# Side-chain replacements in a minibinder directed at Smc

## The target and its site

The target was the bacterial chromosome partition protein Smc, which helps to organize and segregate chromosomes. The sequence used may represent only part of the protein, and the site was a helical stretch in which exposed hydrophobic side chains lay among charged ones.

Target sequence: MFDELFSSVPRSAAERASKLERLAEIQDELERLIDVRKRLMERLARMRSELEGHRRESLDIRMRTMELVNRIRRRLRESPGSSITPEEERMLAELEAWQQRLERDITDLEQRVKVAAFEAESLEATLNELREQADAIAAELEQEEGFSEKH

Starting design, a minibinder of 73 residues: MTREEQLREFEEKFKEFFGMYPEEMINRDEPLTEAELQAAALYGRFKSGDPERFEGMTPEEIREELVRELEEE

The predicted pose of the binder on its target:
Amino acid sequence: MFDELFSSVPRSAAERASKLERLAEIQDELERLIDVRKRLMERLARMRSELEGHRRESLDIRMRTMELVNRIRRRLRESPGSSITPEEERMLAELEAWQQRLERDITDLEQRVKVAAFEAESLEATLNELREQADAIAAELEQEEGFSEKH
Amino acid sequence: MTREEQLREFEEKFKEFFGMYPEEMINRDEPLTEAELQAAALYGRFKSGDPERFEGMTPEEIREELVRELEEE
Repeated sequence: MFDELFSSVPRSAAERASKLERLAEIQDELERLIDVRKRLMERLARMRSELEGHRRESLDIRMRTMELVNRIRRRLRESPGSSITPEEERMLAELEAWQQRLERDITDLEQRVKVAAFEAESLEATLNELREQADAIAAELEQEEGFSEKH
Repeated sequence: MTREEQLREFEEKFKEFFGMYPEEMINRDEPLTEAELQAAALYGRFKSGDPERFEGMTPEEIREELVRELEEE
């Protein structure tokens, strides 16, 4: 009743203008989130590279430890009655301490990588939802234009 | 999908990933690790819809804001 008496703008034109405005808003948000995704993926790549470096260092420490153990075992076989020296014990303890610090660094970095990966998954889901919304609005607008042009 | 359904799905995935819901992590009596704080901040950004939320804030400020937000709900 009152809407018919007080309307100063055709309803279909107002609805189309509203759809165009919403589409523009979604497209602006997509551009912004795509930039956020780019920065996130760059950060994730850097963390994964650092993690790989730590893992290689961990392998090197394990190899050095095994080499020391094998050297000690050989000496003990060649000198029956001998025992591990205080220096050999200290060297093994230093390698163990180094390995433990590195394992903590690896664990911490692995957790931060998992958080960043989870963020990337969440962001991709948001982008997909926004793309679907934009596609739906665009399809409605194209369908409306198609009918108008045929007349 | 509705915003409420998106938030619920995020919360369930968060629990699968971290072993607890975001509200549980934020409301613990223990200090958060750096990774846990990053996860809590992620939840806060997702919930608000602002990917730049918390820029320039300290870890303590971020957690205090998240705790306050949960209490007001």

No design was made or assayed; all structures and effects on binding are predictions.

Below, residues numbered above 100 belong to the target, and the others to the binder unless stated. Initially, helix 1 of the binder placed Phe10, Lys13, Phe14, Phe17 and Phe18 against Phe118. From helix 3, Glu34, Ala35 and Gln38 met Arg112, Ala39 touched Val115, and Leu42 lay against Phe118 and Glu119, while Arg45 formed a salt bridge with Glu119. Each trial was built on, and compared with, the best design so far, termed the current lead.

## Around the target's Phe118

Trial 1 combined Phe17 to Tyr with Leu42 to Asn, and the modelled interface deteriorated. Phe17 had rested on Lys114 and Phe118, and Leu42 on Phe118 and Glu119, but the variant could not be placed reliably on the target. Both replacements added polarity beside an aromatic ring, and their effects could not be separated.

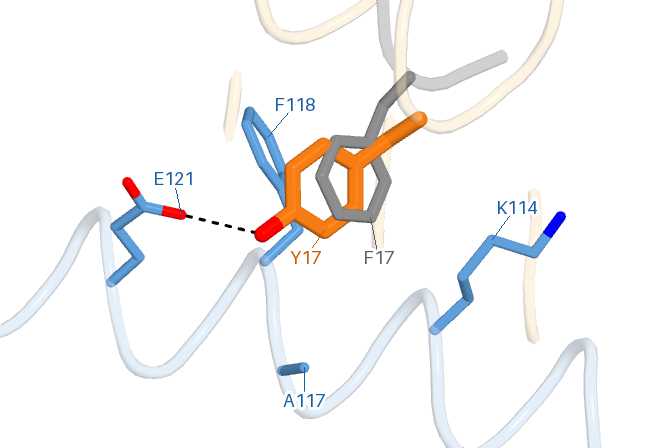
Phe17 to Tyr near Lys114, Ala117, Phe118 and Glu121, with the old side chain gray, the new one orange and target residues blue, as in every close-up. These views use one predicted model apiece and draw its polar contacts as dashes; the text follows the consensus of the predictions, so the two can differ.

In trial 2, Phe14 to Glu and Glu52 to Phe gave a design far inferior by the score, with no dependable binding geometry. Glu52, in a loop, had made no lasting contact, whereas Phe14 had lain against Phe118. Exchanging that ring for a carboxylate, which is costly to shield from water, was the likelier cause.

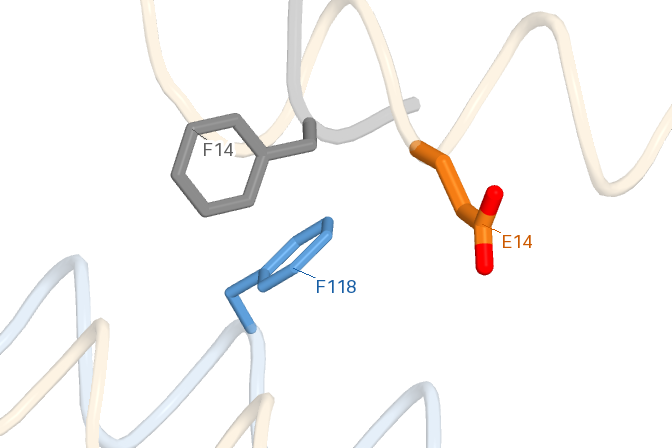
Phe14 to Glu beside Phe118, with the variant superimposed on the earlier pose.

Ala39 to Lys and Leu42 to Ile followed in trial 3. The modelled interface deteriorated sharply, and the binder's position became uncertain. Isoleucine preserved the hydrophobic character next to Phe118 and Glu119, but lysine put a long, charged chain where a methyl group had met Val115, suggesting crowding at position 39.

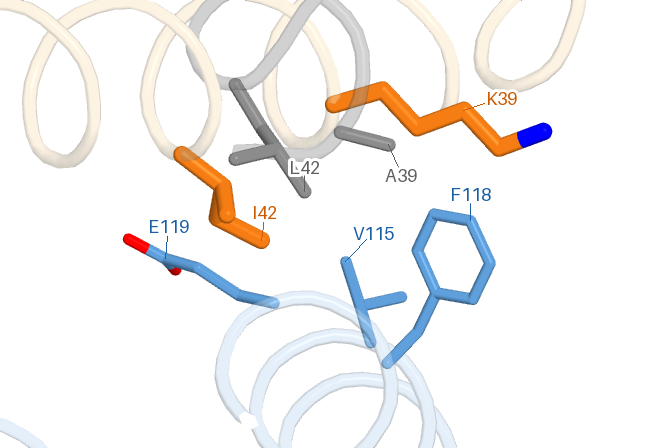
Leu42 to Ile and Ala39 to Lys, with Val115, Phe118 and Glu119.

Trial 4, Lys13 to Gln with Ala35 to Gly, was also much inferior by the score and yielded no trustworthy pose. Lys13 had leaned on Phe118, and Ala35 on Gln111 and Arg112. Glutamine removed a positive charge near an acidic surface, while glycine removed a methyl group and tends to loosen helices; either could have mattered.

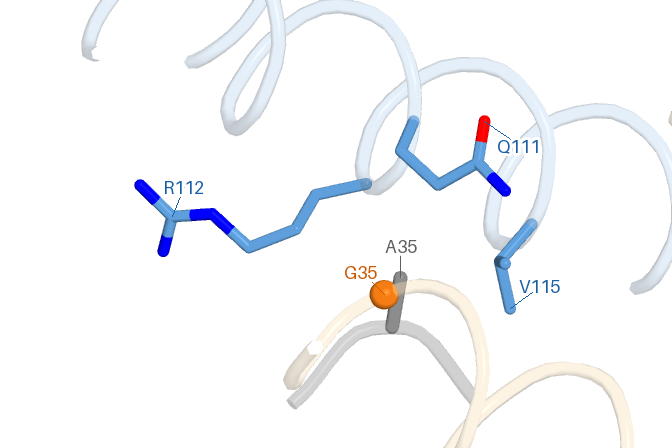
Ala35 to Gly near Gln111, Arg112 and Val115.

With Phe14 to Ile alone, in trial 5, the modelled interface deteriorated severely. The pairing with Phe118 gave way to a complex too uncertain to interpret. Since isoleucine is also hydrophobic, the result implied a need for the flat shape or reach of phenylalanine, whether for meeting the target or for supporting the binder's own fold.

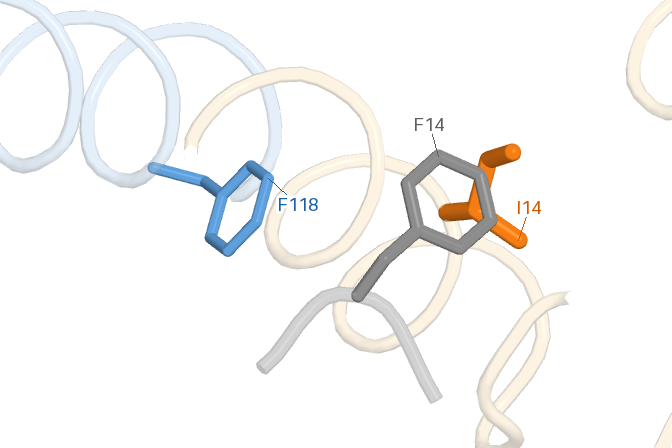
Phe14 to Ile beside Phe118, overlaid on the earlier pose.

## Helix 3 and the facing residues of helix 1

Trial 6 joined Phe14 to Val with Glu34 to Trp and proved far inferior by the score. Neither the former contact with Phe118 nor that with Arg112 could be followed, because no reliable pose emerged. Valine is branched like isoleucine and smaller still, so position 14 could plausibly account for the loss, leaving the effect of tryptophan unknown.

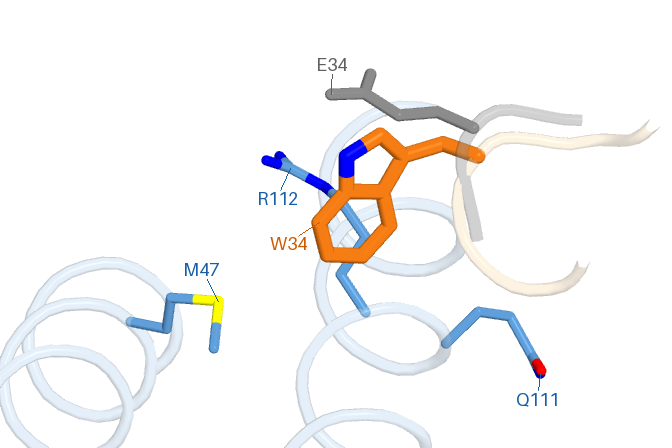
Glu34 to Trp with the target's Met47, Gln111 and Arg112, the variant being laid onto the earlier pose.

Ala39 to Trp and Glu52 to Asp, in trial 7, made the modelled interface deteriorate greatly and left the docking unresolved. The loop replacement kept its charge at a position without steady target contact. Suspicion therefore fell on the indole ring introduced opposite Val115, where space may have been lacking, as with lysine.

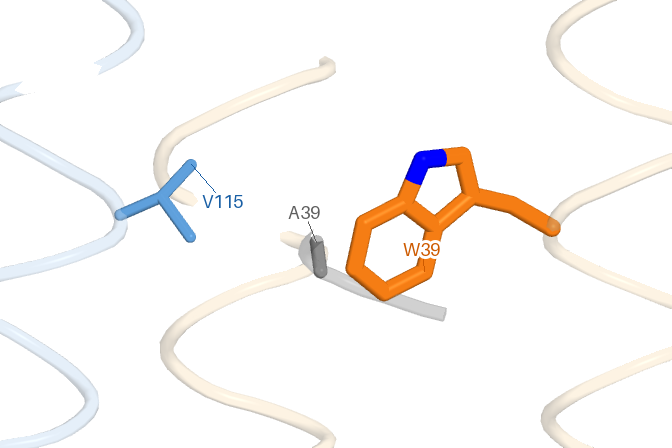
Ala39 to Trp opposite Val115, superimposed on the earlier pose.

Trial 8 paired Gln6 to Arg with Glu34 to Trp. The modelled interface improved, and this design became the current lead. Gln6 had only grazed Glu129, whereas the longer, positively charged Arg6 packed against it. Trp34 kept the contact with Arg112, offering a broad ring of the kind that suits arginine. Either replacement might have supplied the gain. Elsewhere, Phe17 moved from Lys114 to Ala117 and Glu121, Phe18 gained Lys114, and Ala35 and Ala39 lost their contacts with Arg112 and Val115, respectively.

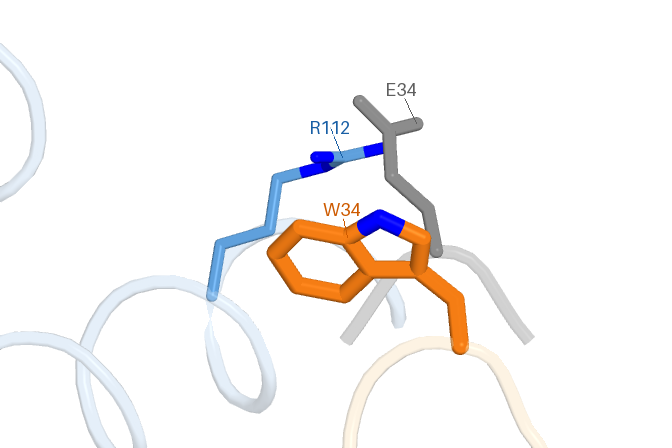
Glu34 to Trp beside Arg112.

In trial 9, Lys13 to Trp with Ala35 to Leu was far inferior to the new lead by the score, and no convincing complex formed. Lys13 had packed against Phe118, while Ala35 now only brushed Gln111 and Val115. Both replacements added bulk, and the first also removed a charge, so light contact was no assurance of spare room.

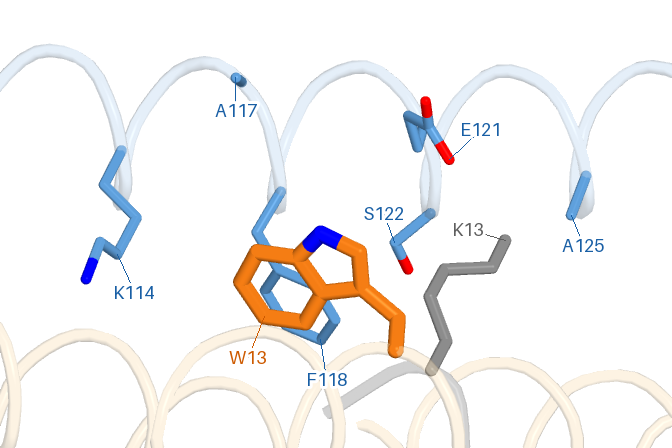
Lys13 to Trp among Lys114, Ala117, Phe118, Glu121, Ser122 and Ala125, overlaid on the earlier pose.

Trial 10 consisted solely of Phe14 to Asn, and the modelled interface deteriorated drastically, leaving no well-defined pose. A small polar amide presumably could not replace the ring against Phe118. Charged, polar and aliphatic replacements here had now all accompanied large losses, consistent with a need for an aromatic side chain.

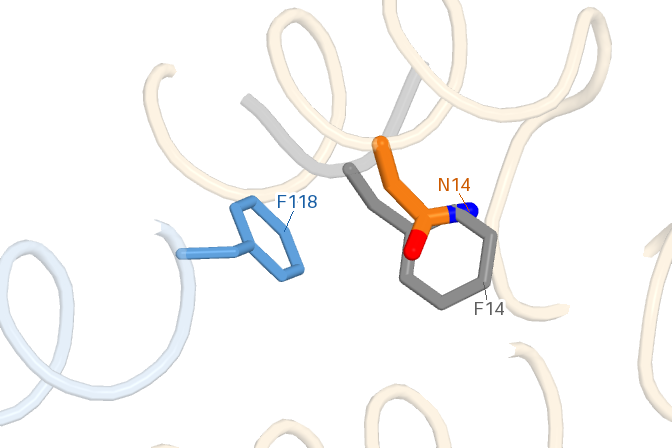
Phe14 to Asn next to Phe118.

Phe18 to Trp and Ala35 to Ser made trial 11 much inferior by the score, again without a credible placement. Phe18 had fitted among Lys114, Val115 and Phe118, where a fused ring may have been too large. Serine, however, is more polar and less helix-favoring than alanine and may have contributed.

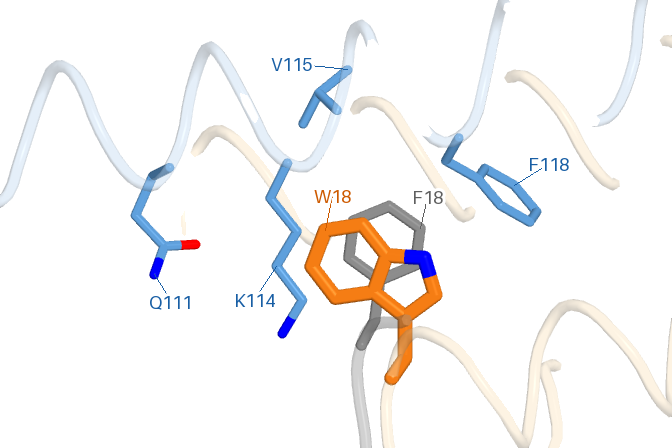
Phe18 to Trp with Gln111, Lys114, Val115 and Phe118.

## The aromatic cluster and its polar border

Trial 12 introduced Phe18 to Tyr and Leu42 to Ser; the modelled interface deteriorated and the binder shifted. Tyr18 retained Phe118 but lost Lys114 and Val115, while Ser42 stayed against Glu119 and formed a hydrogen bond with it. Arg6 left Glu129 for a salt bridge with the target's Glu29, Met1 reached Glu129 and Gln133, and Phe17 parted from Ala117 and Glu121. The new polar interactions apparently did not repay the lost packing.

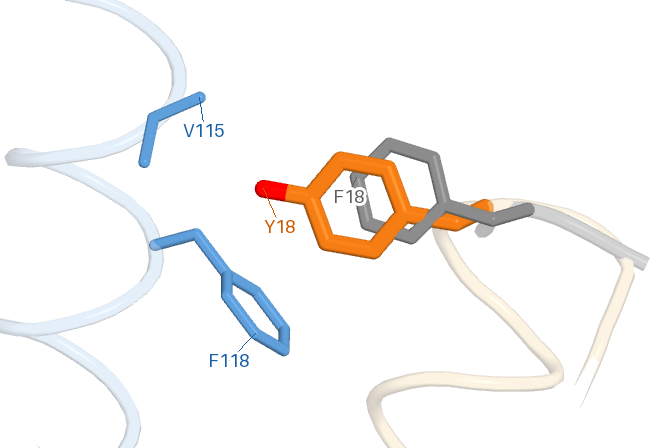
Phe18 to Tyr near Val115 and Phe118, with the old binder laid onto the new pose.

For trial 13, Leu42 to Met and Phe46 to Leu, the result was far inferior by the score, with the binding arrangement undetermined. Leu42 had adjoined Glu119, and Phe46 had only skimmed Ser122 and Thr126. These modest contacts did not explain so large a loss from two hydrophobic replacements.

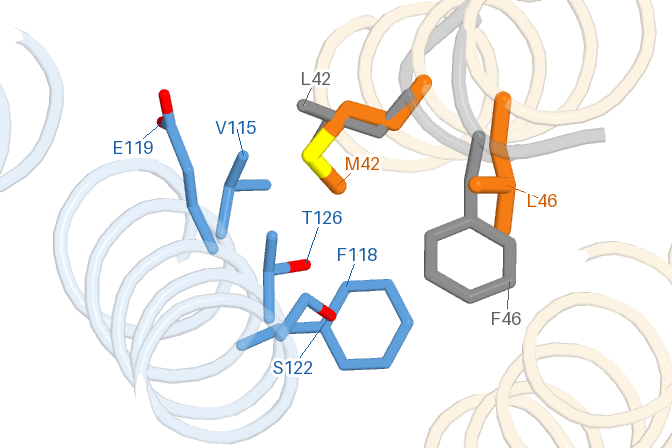
Leu42 to Met and Phe46 to Leu, with Val115, Phe118, Glu119, Ser122 and Thr126.

Trial 14 made the replacements Phe10 to Leu and Phe18 to Leu, whereupon the modelled interface deteriorated heavily and no pose could be trusted. Both rings had bordered Phe118, with Phe10 also covering Ser122 and Phe18 meeting Lys114 and Val115. Smaller, nonplanar leucines probably filled this space less well, though the individual costs were unknown.

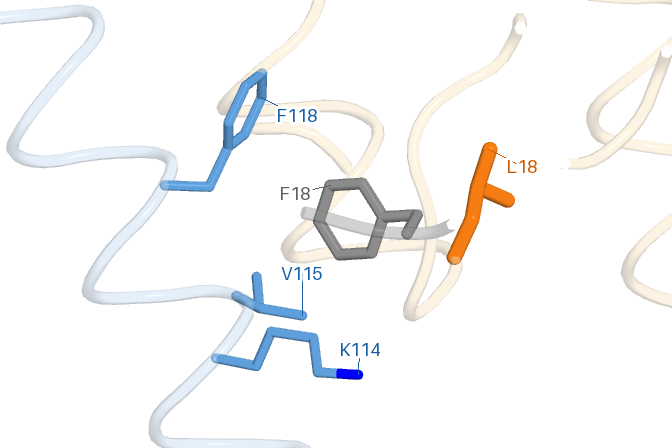
Phe18 to Leu with Lys114, Val115 and Phe118, superimposed on the earlier pose.

In trial 15, Phe17 to Tyr with Ser48 to Thr was superior by the score, and both replacements entered the current lead. Tyr17 preserved the packing on Ala117 and Phe118 and formed a hydrogen bond with Glu121, which phenylalanine had merely touched. Position 48 had no lasting target contact before or after. The hydroxyl of Tyr17 was thus the likelier source of the gain, although it was not tested alone. The loss in trial 1 may instead have reflected Asn42 or the earlier background.

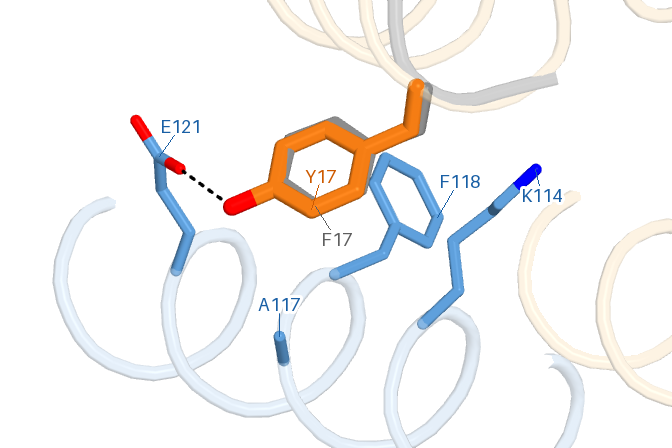
Phe17 to Tyr among Lys114, Ala117, Phe118 and Glu121.

Under Lys13 to Asn and Trp34 to Gln, in trial 16, the modelled interface deteriorated. Lys13 had packed on Phe118 and Glu121 and formed a salt bridge with the latter, but the short, neutral Asn13 scarcely reached Phe118. Gln34 did not maintain the contact with Arg112. Both positions lost interactions, so neither could be singled out.

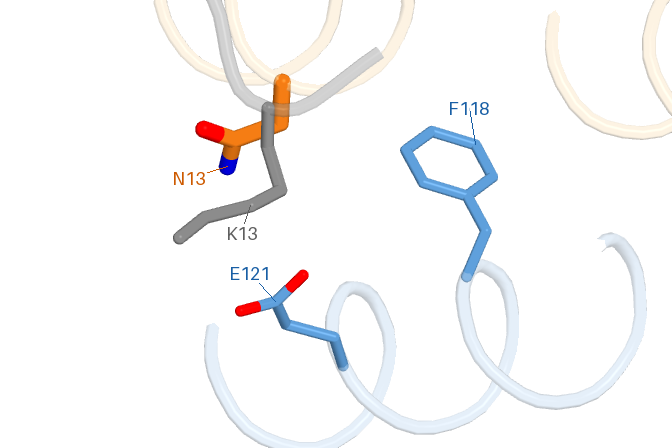
Lys13 to Asn beside Phe118 and Glu121.

## Beside the target's Glu119, Ser122 and Glu129

Trial 17, Arg6 to Leu with Leu42 to Phe, was far inferior by the score and gave no dependable model of the complex. Leucine removed the positive charge that had faced Glu129. Phenylalanine, meanwhile, may have overfilled the space that Leu42 had occupied against Phe118 and Glu119.

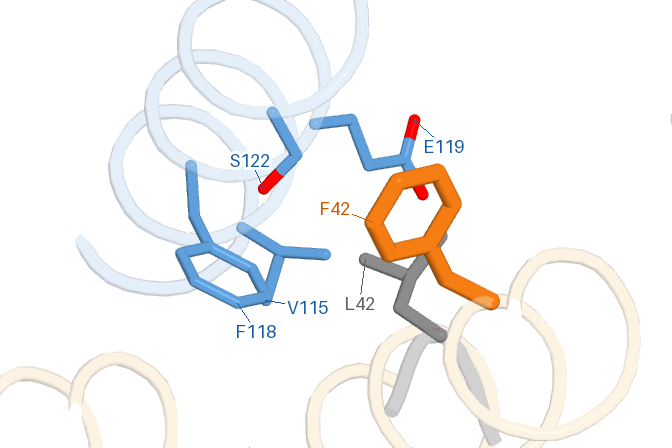
Leu42 to Phe with Val115, Phe118, Glu119 and Ser122.

In trial 18, Leu42 to Ile was made alone. The modelled interface improved greatly, and the variant became the current lead. Ile42 touched the same residues, Phe118 and Glu119, but Arg6 gained a salt bridge with Glu132, Trp34 reached Val115 and Phe46 settled on Ala125. The Lys13 salt bridge with Glu121 and the Phe18 contact with Val115 were lost. Branching nearer the backbone may have seated the helices more favorably. The result cast further suspicion on Lys39 in trial 3, although the background had since changed.

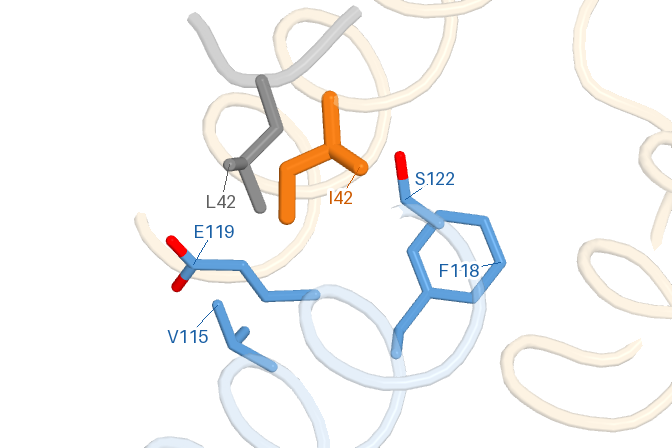
Leu42 to Ile with Val115, Phe118, Glu119 and Ser122.

Trial 19 tested Phe10 to Tyr, which was inferior by the score. Tyr10 kept the packing on Phe118 and Ser122 and added a hydrogen bond to Ser122. However, Tyr17 lost its hydrogen bond to Glu121, and Trp34 its contact with Val115. Accommodating the new hydroxyl seemed to cost more elsewhere than it earned locally.

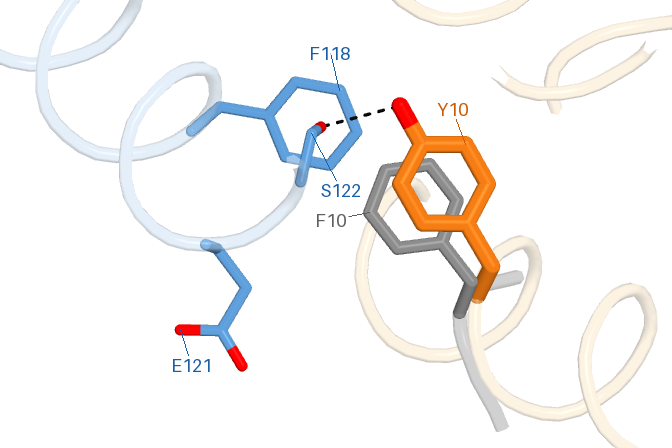
Phe10 to Tyr near Phe118, Glu121 and Ser122.

## The resulting complex

The best design was that of trial 18, which carried Gln6 to Arg, Phe17 to Tyr, Glu34 to Trp, Leu42 to Ile and Ser48 to Thr. It was far superior to the start by the score, and its interface was predicted with confidence.

Final sequence: MTREERLREFEEKFKEYFGMYPEEMINRDEPLTWAELQAAAIYGRFKTGDPERFEGMTPEEIREELVRELEEE

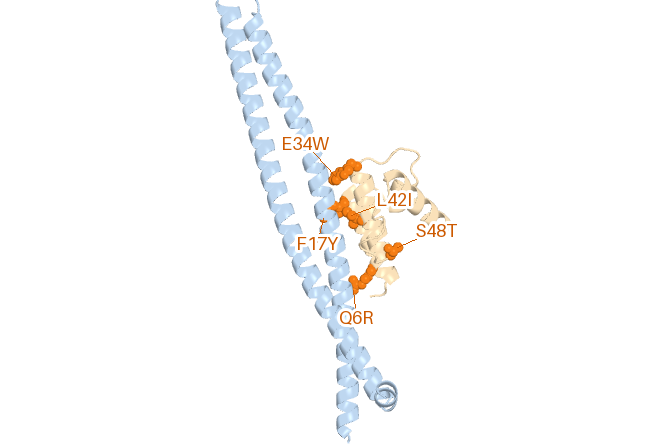
The whole final complex, with the target pale blue, the binder pale orange and the side chains that differ from the start as orange spheres.

## What the target wants from a binder

The predictions favored a close-fitting hydrophobic collar around Phe118, formed by the binder's Phe10, Phe14, Tyr17, Phe18 and Ile42. The evidence was clearest for phenylalanine at positions 10 and 14 and isoleucine at position 42, where single replacements were compared. Phenylalanine was also preferred at position 18, though only in paired trials.

Around this centre, the models favored side chains matched to the charged border: arginine at position 6 for Glu129 and Glu132, lysine at 13 and a tyrosine hydroxyl at 17 for Glu121, and tryptophan at 34 for Arg112 and Val115. These preferences, like that for alanine at 35 and 39, rested on combined replacements and were less certain.

The predictions argued against removing the ring at position 14 and, more tentatively, against enlarging positions 35 and 39 or making position 42 polar or bulkier. They also disfavored hydrogen bonds gained at the expense of existing contacts; an added hydroxyl appeared useful only where the surrounding fit was preserved.